Antibody mutations against Legionellaceae CspA

The target was the cold shock-like protein CspA from Legionellaceae: MQTGTVIRFNKIKGYGFISENSTGKEIFVHFSNVQSEGYKELKEGQRVNYVLKQGERGEFATQVSIIL

The starting antibody Fv, numbered sequentially along each chain, was: VH: QVQLPESGPRLVKPSETLSLTCSVSGESISNRYYLWTWIRQHPGKGLEWIGNINYESLYNYSPSLKTRLTISIDTSKNQFYLRLNSATAADTAVYYCARVNREYNPTVPGLLYMDVWGQGTTVTVSS VL: DIVMTQSPLSLPVTPGEPASISCRSSQSVRPYDLAPQPDWYLQKPGQSPQLLIYLTSYRFSGVPDRFSGSGSGTYFTLKISRVEAEDVGVYYCMQSLDSSYTFGQGTKVEIK

The two are predicted to dock like this:
Amino acid sequence: MQTGTVIRFNKIKGYGFISENSTGKEIFVHFSNVQSEGYKELKEGQRVNYVLKQGERGEFATQVSIIL
Amino acid sequence: QVQLPESGPRLVKPSETLSLTCSVSGESISNRYYLWTWIRQHPGKGLEWIGNINYESLYNYSPSLKTRLTISIDTSKNQFYLRLNSATAADTAVYYCARVNREYNPTVPGLLYMDVWGQGTTVTVSS
Amino acid sequence: DIVMTQSPLSLPVTPGEPASISCRSSQSVRPYDLAPQPDWYLQKPGQSPQLLIYLTSYRFSGVPDRFSGSGSGTYFTLKISRVEAEDVGVYYCMQSLDSSYTFGQGTKVEIK
């Protein structure tokens, strides 16, 4: 479980990036990996928990949830 | 099979509104993974993106057209629409509707591509 | 807006020979160190465009393996290993990195 801050999220394209808190590394996030009971967008500046996964083209965020 | 026939008047007079309909068949227009898109092609020229809309009416327009442009969607009719005000001869083109796929693939993170296209309809703007 | 510049704009070919089309963007189309975003479309004579390659290098369903895409940064290439008569038409690269979607000017491939 990692923590980070949303840097960018494009609502119509459905993806964005998280800055990992410990490294500052930019991590890709797709809206389908945001944990919610419906469509939820992320907003710039939101703090999130997530699980890193390795894809064919690099790391991306899964199980993304907003930290209140 | 998913099809996206375009329809509307083929001749539009200058200063009038160019209006087109895209009828989605073979699937519901209400899908969170898709964007519904208008693209045009001027005579002898390349492709130009006009704008897109999702089933919740979240839209994005080409900067060059946005002051004259309205894209709308009617999920009950399974249709989306193009309205371009104050038409000029420069709007003469073949107009396509297309589906953008935003669906996530765990191997290849979700990126945008137009996987279904209509057959196109020619609109001429002249007196 | 991001400008996509294709080269060449006209490409006469002999069937059976390879063909190569380049596309250069005015800005990087890689939002991160994963795959770049450019797609490739083919418009055959009298038809609407069809998707060939997405995400720079992935062939869309049903696209023959003689088509391949590659590239990184601002420079991308579509290759046809052996051109067939059915491959004639206009090829477009496209980016969707920003809020706008931008096509290259097109490359007309024709039998010489």

All structures and outcomes were computed, and none was measured in an experiment.

Trial 1. The starting design, the first template, received heavy E56N + heavy V108I + light L34Q. Heavy E56 had grazed target Y39 and heavy V108 target E56, while light L34 had packed against target F28, R57 and G58. The modelled interface deteriorated. No reliable pose emerged, and the loss could not be assigned to one mutation.

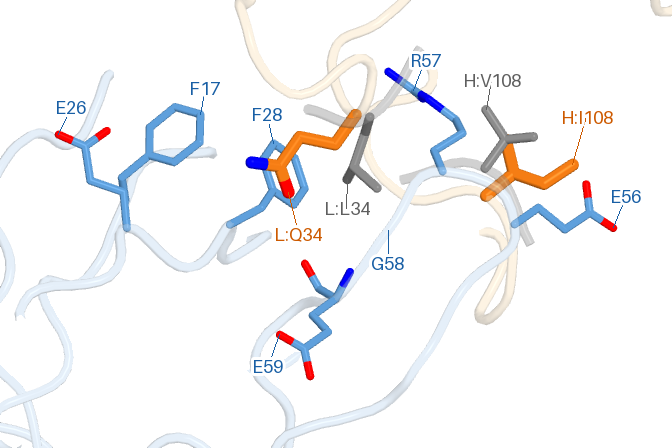
Light L34Q and heavy V108I near target F17, F28, E56 and R57, with old side chains in gray, new ones in orange and target residues in blue. These views use one predicted model apiece and draw its polar contacts as dashes; the discussion ignores those that don't recur across predictions.

Trial 2. Heavy V108I was tested alone, at a CDR-H3 position that only brushed target E56. The variant was predicted to bind worse and had no dependable pose. The loop may tolerate extra bulk poorly here, although so faint a contact explained little.

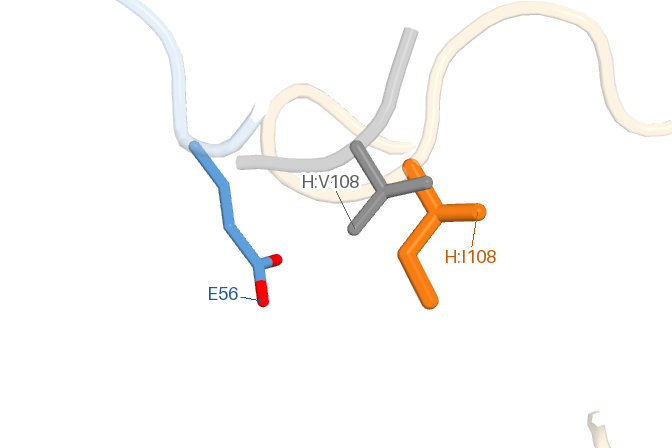
Heavy V108I beside target E56.

Trial 3. Heavy Y55L + E56N + V108I combined two CDR-H2 mutations with the same isoleucine. Heavy Y55 had no stable target contact, and heavy E56 and V108 only skimmed target Y39 and E56, respectively. Predicted binding was worse, with the pose uncertain. Since V108I was unfavorable alone, this said little about the other two.

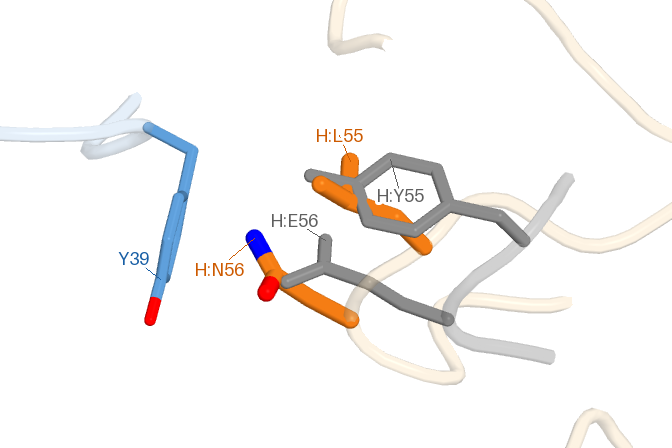
Heavy E56N and Y55L near target Y39.

Trial 4. Heavy L111P replaced a CDR-H3 leucine that rested against target Y15. The modelled interface deteriorated, and the antibody could not be placed with confidence. Proline may have restricted the loop while giving up the leucine's fit against the aromatic ring.

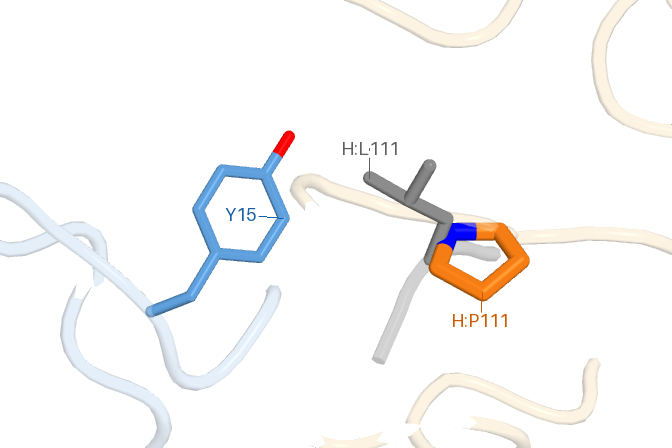
Heavy L111P beside target Y15.

Trial 5. Heavy G110T added a side chain where CDR-H3 lightly touched target Y15 and F28. This design was predicted to bind worse and yielded no trustworthy pose. Glycine's small size or backbone freedom may matter at this point in the loop.

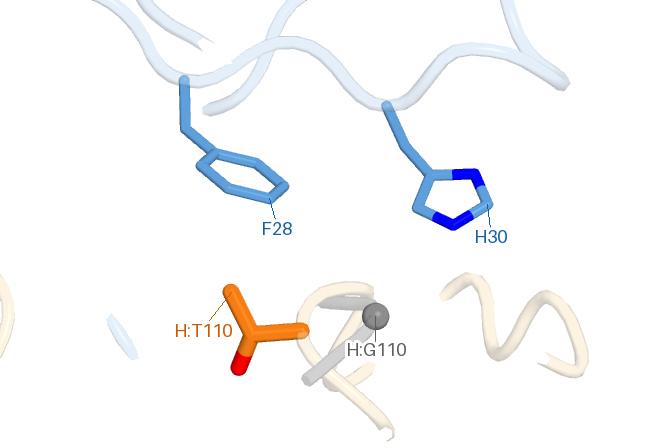
Heavy G110T near target F28 and H30.

Trial 6. Light S100W put tryptophan in place of a CDR-L3 serine in marginal contact with target K13. The result was a poorer modelled interface without a settled pose. The large ring may have disturbed the neighboring loop residues that held that lysine.

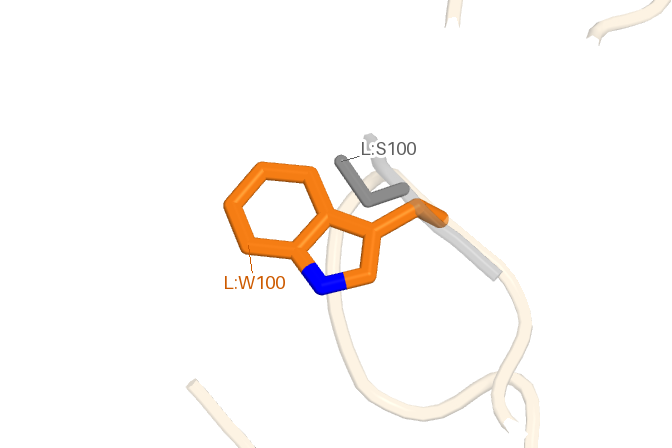
Close-up of light S100W, with no target residue near enough to be drawn.

Trial 7. Light D98N neutralized a CDR-L3 aspartate whose backbone hydrogen-bonded to target K13. The variant was predicted to bind far worse, and no reliable pose was found. Asparagine could make the same backbone bond, so that contact did not explain the loss. The negative charge may have suited this lysine-rich part of the target or helped shape the loop.

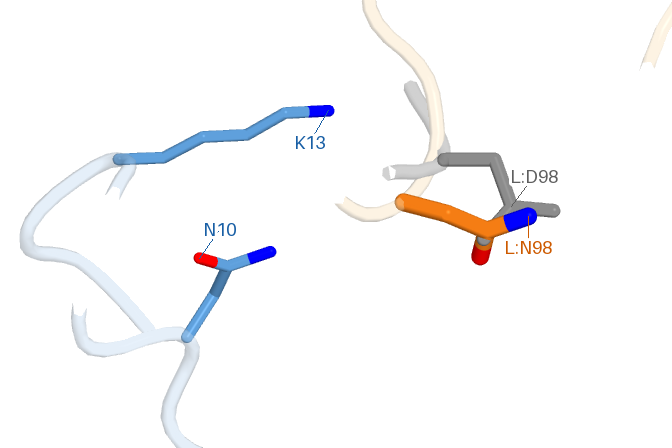
Light D98N near target N10 and K13.

Trial 8. The mutations were heavy N54L + heavy L112I + light L34Q. Heavy N54 had lacked a steady contact, heavy L112 had packed on target K13, and light L34 had lain against target F28, R57 and G58. The modelled interface improved, and this design became the template. Heavy L54 now packed on target Y39, heavy I112 kept the K13 contact, and light Q34 only grazed target R8 and F17. Heavy R32 and the backbone of heavy S30 also engaged target Y39, while light Y58 lost its hydrogen bond to target E56. Nonpolar packing around Y39 plausibly helped, but no mutation was isolated.

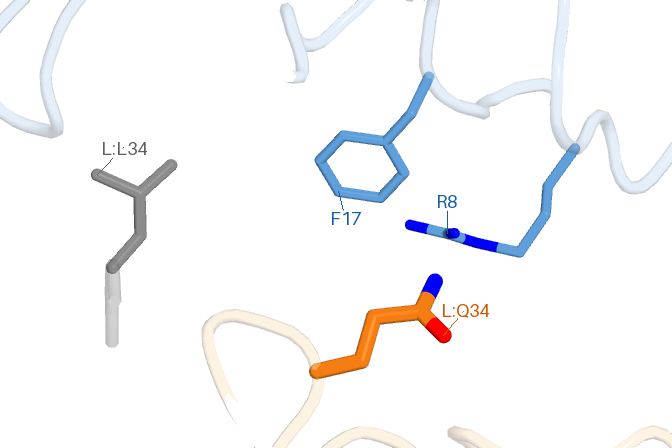
Light L34Q near target R8 and F17, with the old binder overlaid on the new pose.

Trial 9. Light R30E + Q34I + S99W altered CDR-L1 and CDR-L3. Light R30 had sat near the like-charged target R8, light Q34 had brushed target R8 and F17, and light S99 had no persistent contact. The design was predicted to bind worse than the new template. Light E30 found no steady partner, while light I34 packed on target F17 and light W99 on target N10 and I12. Removing a repulsion and adding packing looked favorable, so the contacts left the result unexplained.

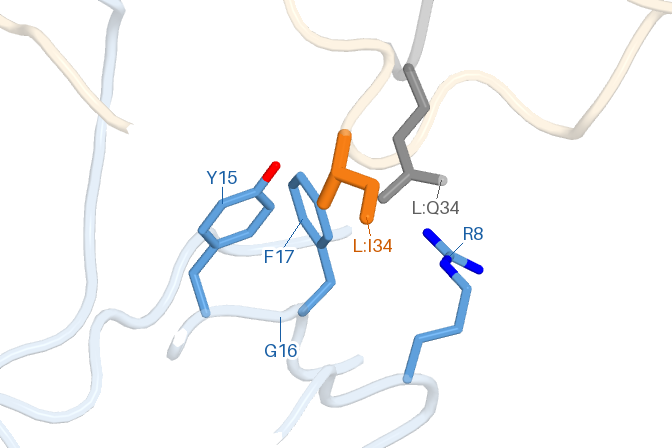
Light Q34I near target R8, Y15, G16 and F17.

Trial 10. Heavy Y33T + heavy L54N + light S96G changed three contacting residues. Heavy Y33 had packed on target F31 and S32, heavy L54 on target Y39, and the backbone of light S96 had hydrogen-bonded to target K13. The modelled interface deteriorated sharply, leaving no credible pose. Lost packing on the aromatic residues and a looser CDR-L3 could each have contributed.

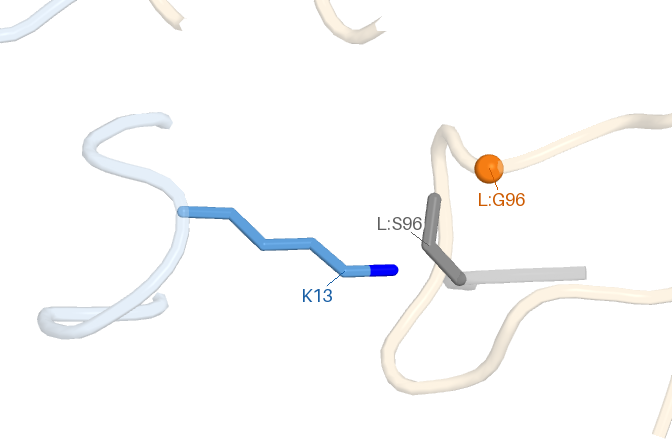
Light S96G beside target K13.

Trial 11. Heavy L58N made a CDR-H2 residue polar where it had packed on target K11 and I12. Predicted binding worsened. The asparagine kept that packing and hydrogen-bonded to target K11, but the bonds from heavy S30 to target Y39 and from heavy Y55 to target E41 disappeared. Leucine probably suited I12 and the aliphatic stem of K11 better.

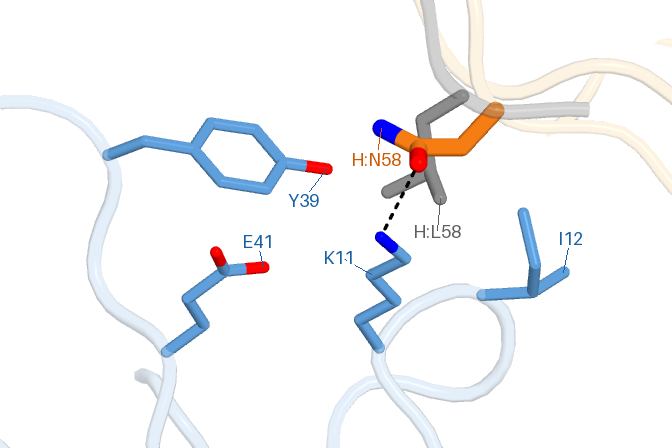
Heavy L58N among target K11, I12, Y39 and E41.

Trial 12. Next came heavy R32L + Y59M + Y104D. Heavy R32 had packed on target F31, Y39 and the like-charged K40, and hydrogen-bonded to the target G38 backbone. Heavy Y59 had grazed target I12, and heavy Y104 had packed on target F28, H30 and F60. The variant was predicted to bind worse. Heavy L32 barely reached target F31 and Y39, and heavy M59 had no stable contact. Heavy D104 retained target H30 and hydrogen-bonded to target N33, but left both phenylalanines. Reduced aromatic packing was a likely cause, though not traceable to one mutation.

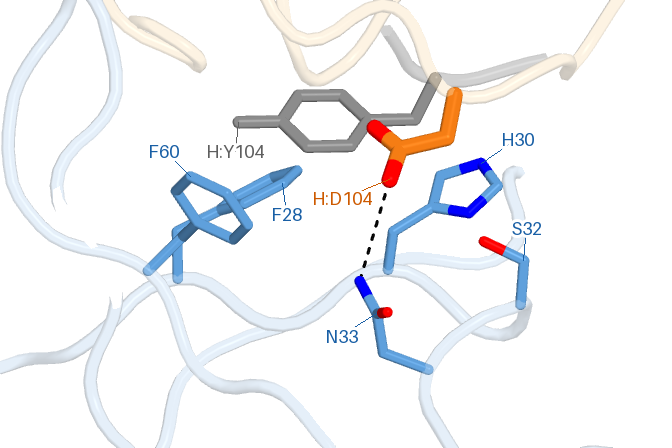
Heavy Y104D near target F28, H30, S32, N33 and F60.

Trial 13. Heavy L58D + E103K + T107S changed a leucine packed on target K11 and I12, and two CDR-H3 residues lightly touching target H30 and E56, respectively. The modelled interface deteriorated. Heavy D58 formed a salt bridge with target K11, heavy K103 still only grazed target H30, and heavy S107 packed on target E56. However, heavy S30, R32 and L54 all lost contacts with target Y39. As in trial 11, a polar residue at heavy 58 may have unsettled that region, although the other mutations could share responsibility.

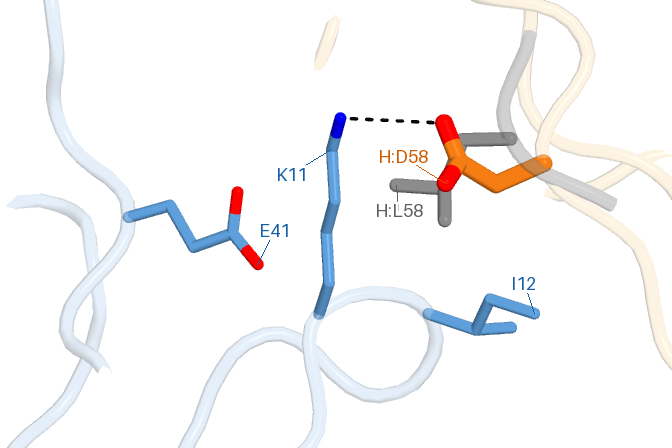
Heavy L58D near target K11, I12 and E41.

Trial 14. In heavy L35I + Y59N + L111F, the original L35 had packed on target I12, Y59 had skimmed it, and L111 had packed on target Y15. The combination was predicted to bind worse. Heavy I35 and N59 kept similar contacts, but heavy F111 had no steady partner, and heavy contacts with target Y39 and E41 were lost. Together with trial 4, this suggested that leucine fitted heavy 111 well, though F111 was not tested alone.

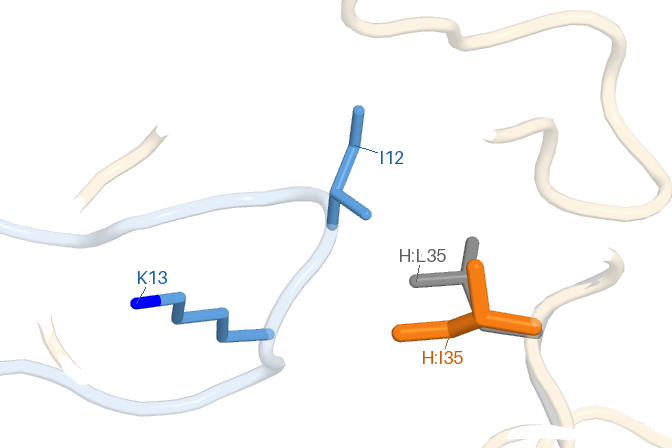
Heavy L35I near target I12 and K13.

Trial 15. Heavy Y104N removed the CDR-H3 ring that lay against target F28, H30 and F60. The modelled interface deteriorated. The asparagine made no lasting contact, and new light-chain hydrogen bonds to target R57 evidently did not compensate. A short polar side chain probably could not cover this aromatic patch.

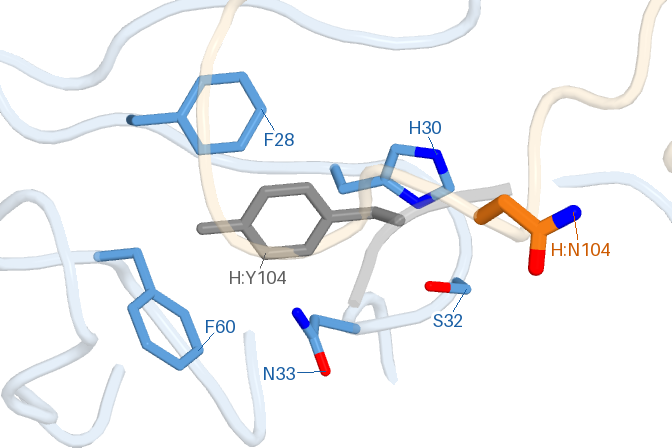
Heavy Y104N near target F28, H30 and F60.

Trial 16. Heavy Y104F removed only the hydroxyl from the same tyrosine, packed on target F28, H30 and F60. This variant was predicted to bind far better and became the template. Heavy F104 kept all that packing, and heavy P109 shifted from target R57 to F28, while light D98 lost its backbone bond to target K13. Given the results with aspartate and asparagine, the patch appeared to favor a nonpolar ring. The hydroxyl may have been costly to bury.

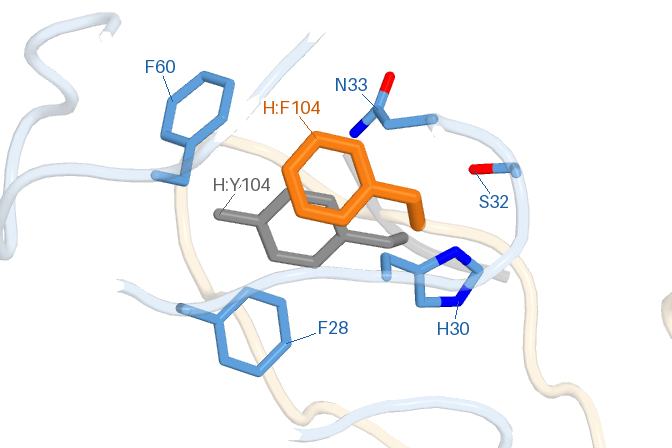
Heavy Y104F near target F28, H30 and F60.

Trial 17. Heavy G110F placed a ring on the glycine that lightly touched target Y15 and F28. The modelled interface deteriorated relative to the F104 template, even though heavy F110 packed on target Y15, F17 and F28. Those contacts did not account for the loss. With threonine also unfavorable, the loop probably relied on glycine's compactness or flexibility.

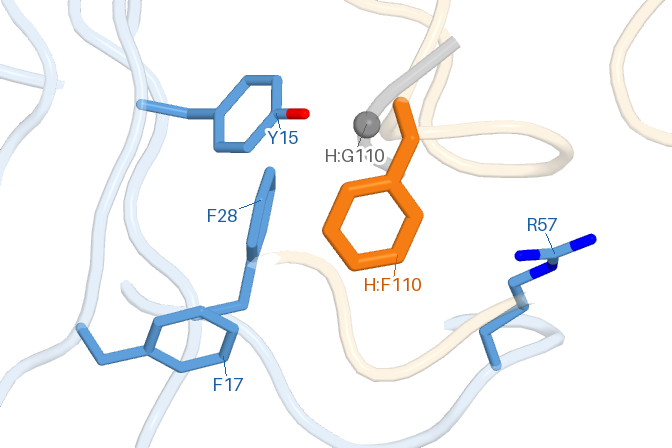
Heavy G110F among target Y15, F17, F28 and R57.

Trial 18. Heavy R102L replaced a CDR-H3 arginine that hydrogen-bonded to the backbone of target I12, packed on target K13 and F31, and bonded through its own backbone to target H30. Predicted binding was far worse, with no reliable pose. Leucine lacks arginine's reach and side-chain hydrogen-bond donors, so a central anchor was probably lost.

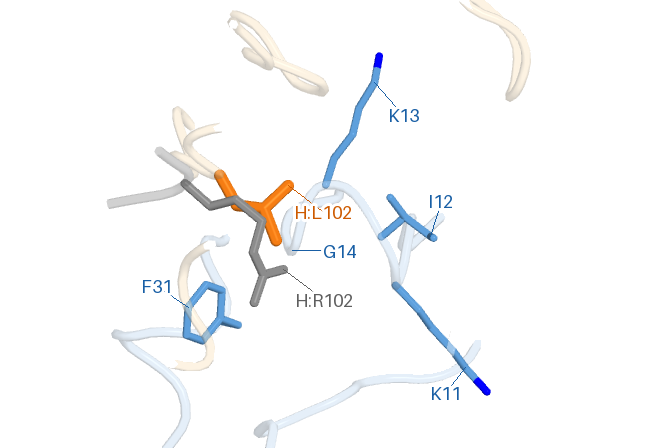
Heavy R102L near target K11, I12, K13, G14 and F31, with the variant overlaid on the earlier design's pose.

The best design came from trial 16 and carried heavy N54L + Y104F + L112I and light L34Q. It had a confidently modelled interface and was predicted to bind far better than the start. Its sequence was: VH: QVQLPESGPRLVKPSETLSLTCSVSGESISNRYYLWTWIRQHPGKGLEWIGNILYESLYNYSPSLKTRLTISIDTSKNQFYLRLNSATAADTAVYYCARVNREFNPTVPGLIYMDVWGQGTTVTVSS VL: DIVMTQSPLSLPVTPGEPASISCRSSQSVRPYDQAPQPDWYLQKPGQSPQLLIYLTSYRFSGVPDRFSGSGSGTYFTLKISRVEAEDVGVYYCMQSLDSSYTFGQGTKVEIK

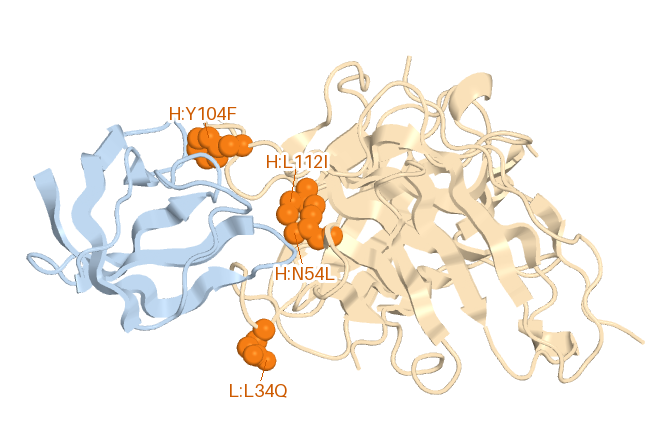
The whole final complex, with the target in pale blue, the binder in pale orange and side chains that differ from the start as orange spheres.

The predictions favored a nonpolar aromatic ring at heavy 104 against target F28, H30 and F60, flanked by heavy P106 and P109. At the target's K11–K13 loop, they favored arginine at heavy 102 to reach the backbone and leucine at heavy 58 for packing, with heavy L35 and I112 alongside and aspartate retained at light 98. Target F31 and Y39 were covered by heavy R32, Y33, L54 and Y55, and light Y32 covered target F17. The support for leucine at heavy 54 came only from combined mutations.

The predictions argued against polar residues at heavy 58, short polar ones at heavy 104, and replacement of heavy R102 or light D98. They also favored leaving heavy V108, G110 and L111 and light S100 unchanged. An added hydrogen bond, salt bridge or ring contact did not by itself improve the modelled interface, and several poorer variants had lost contacts around target Y39.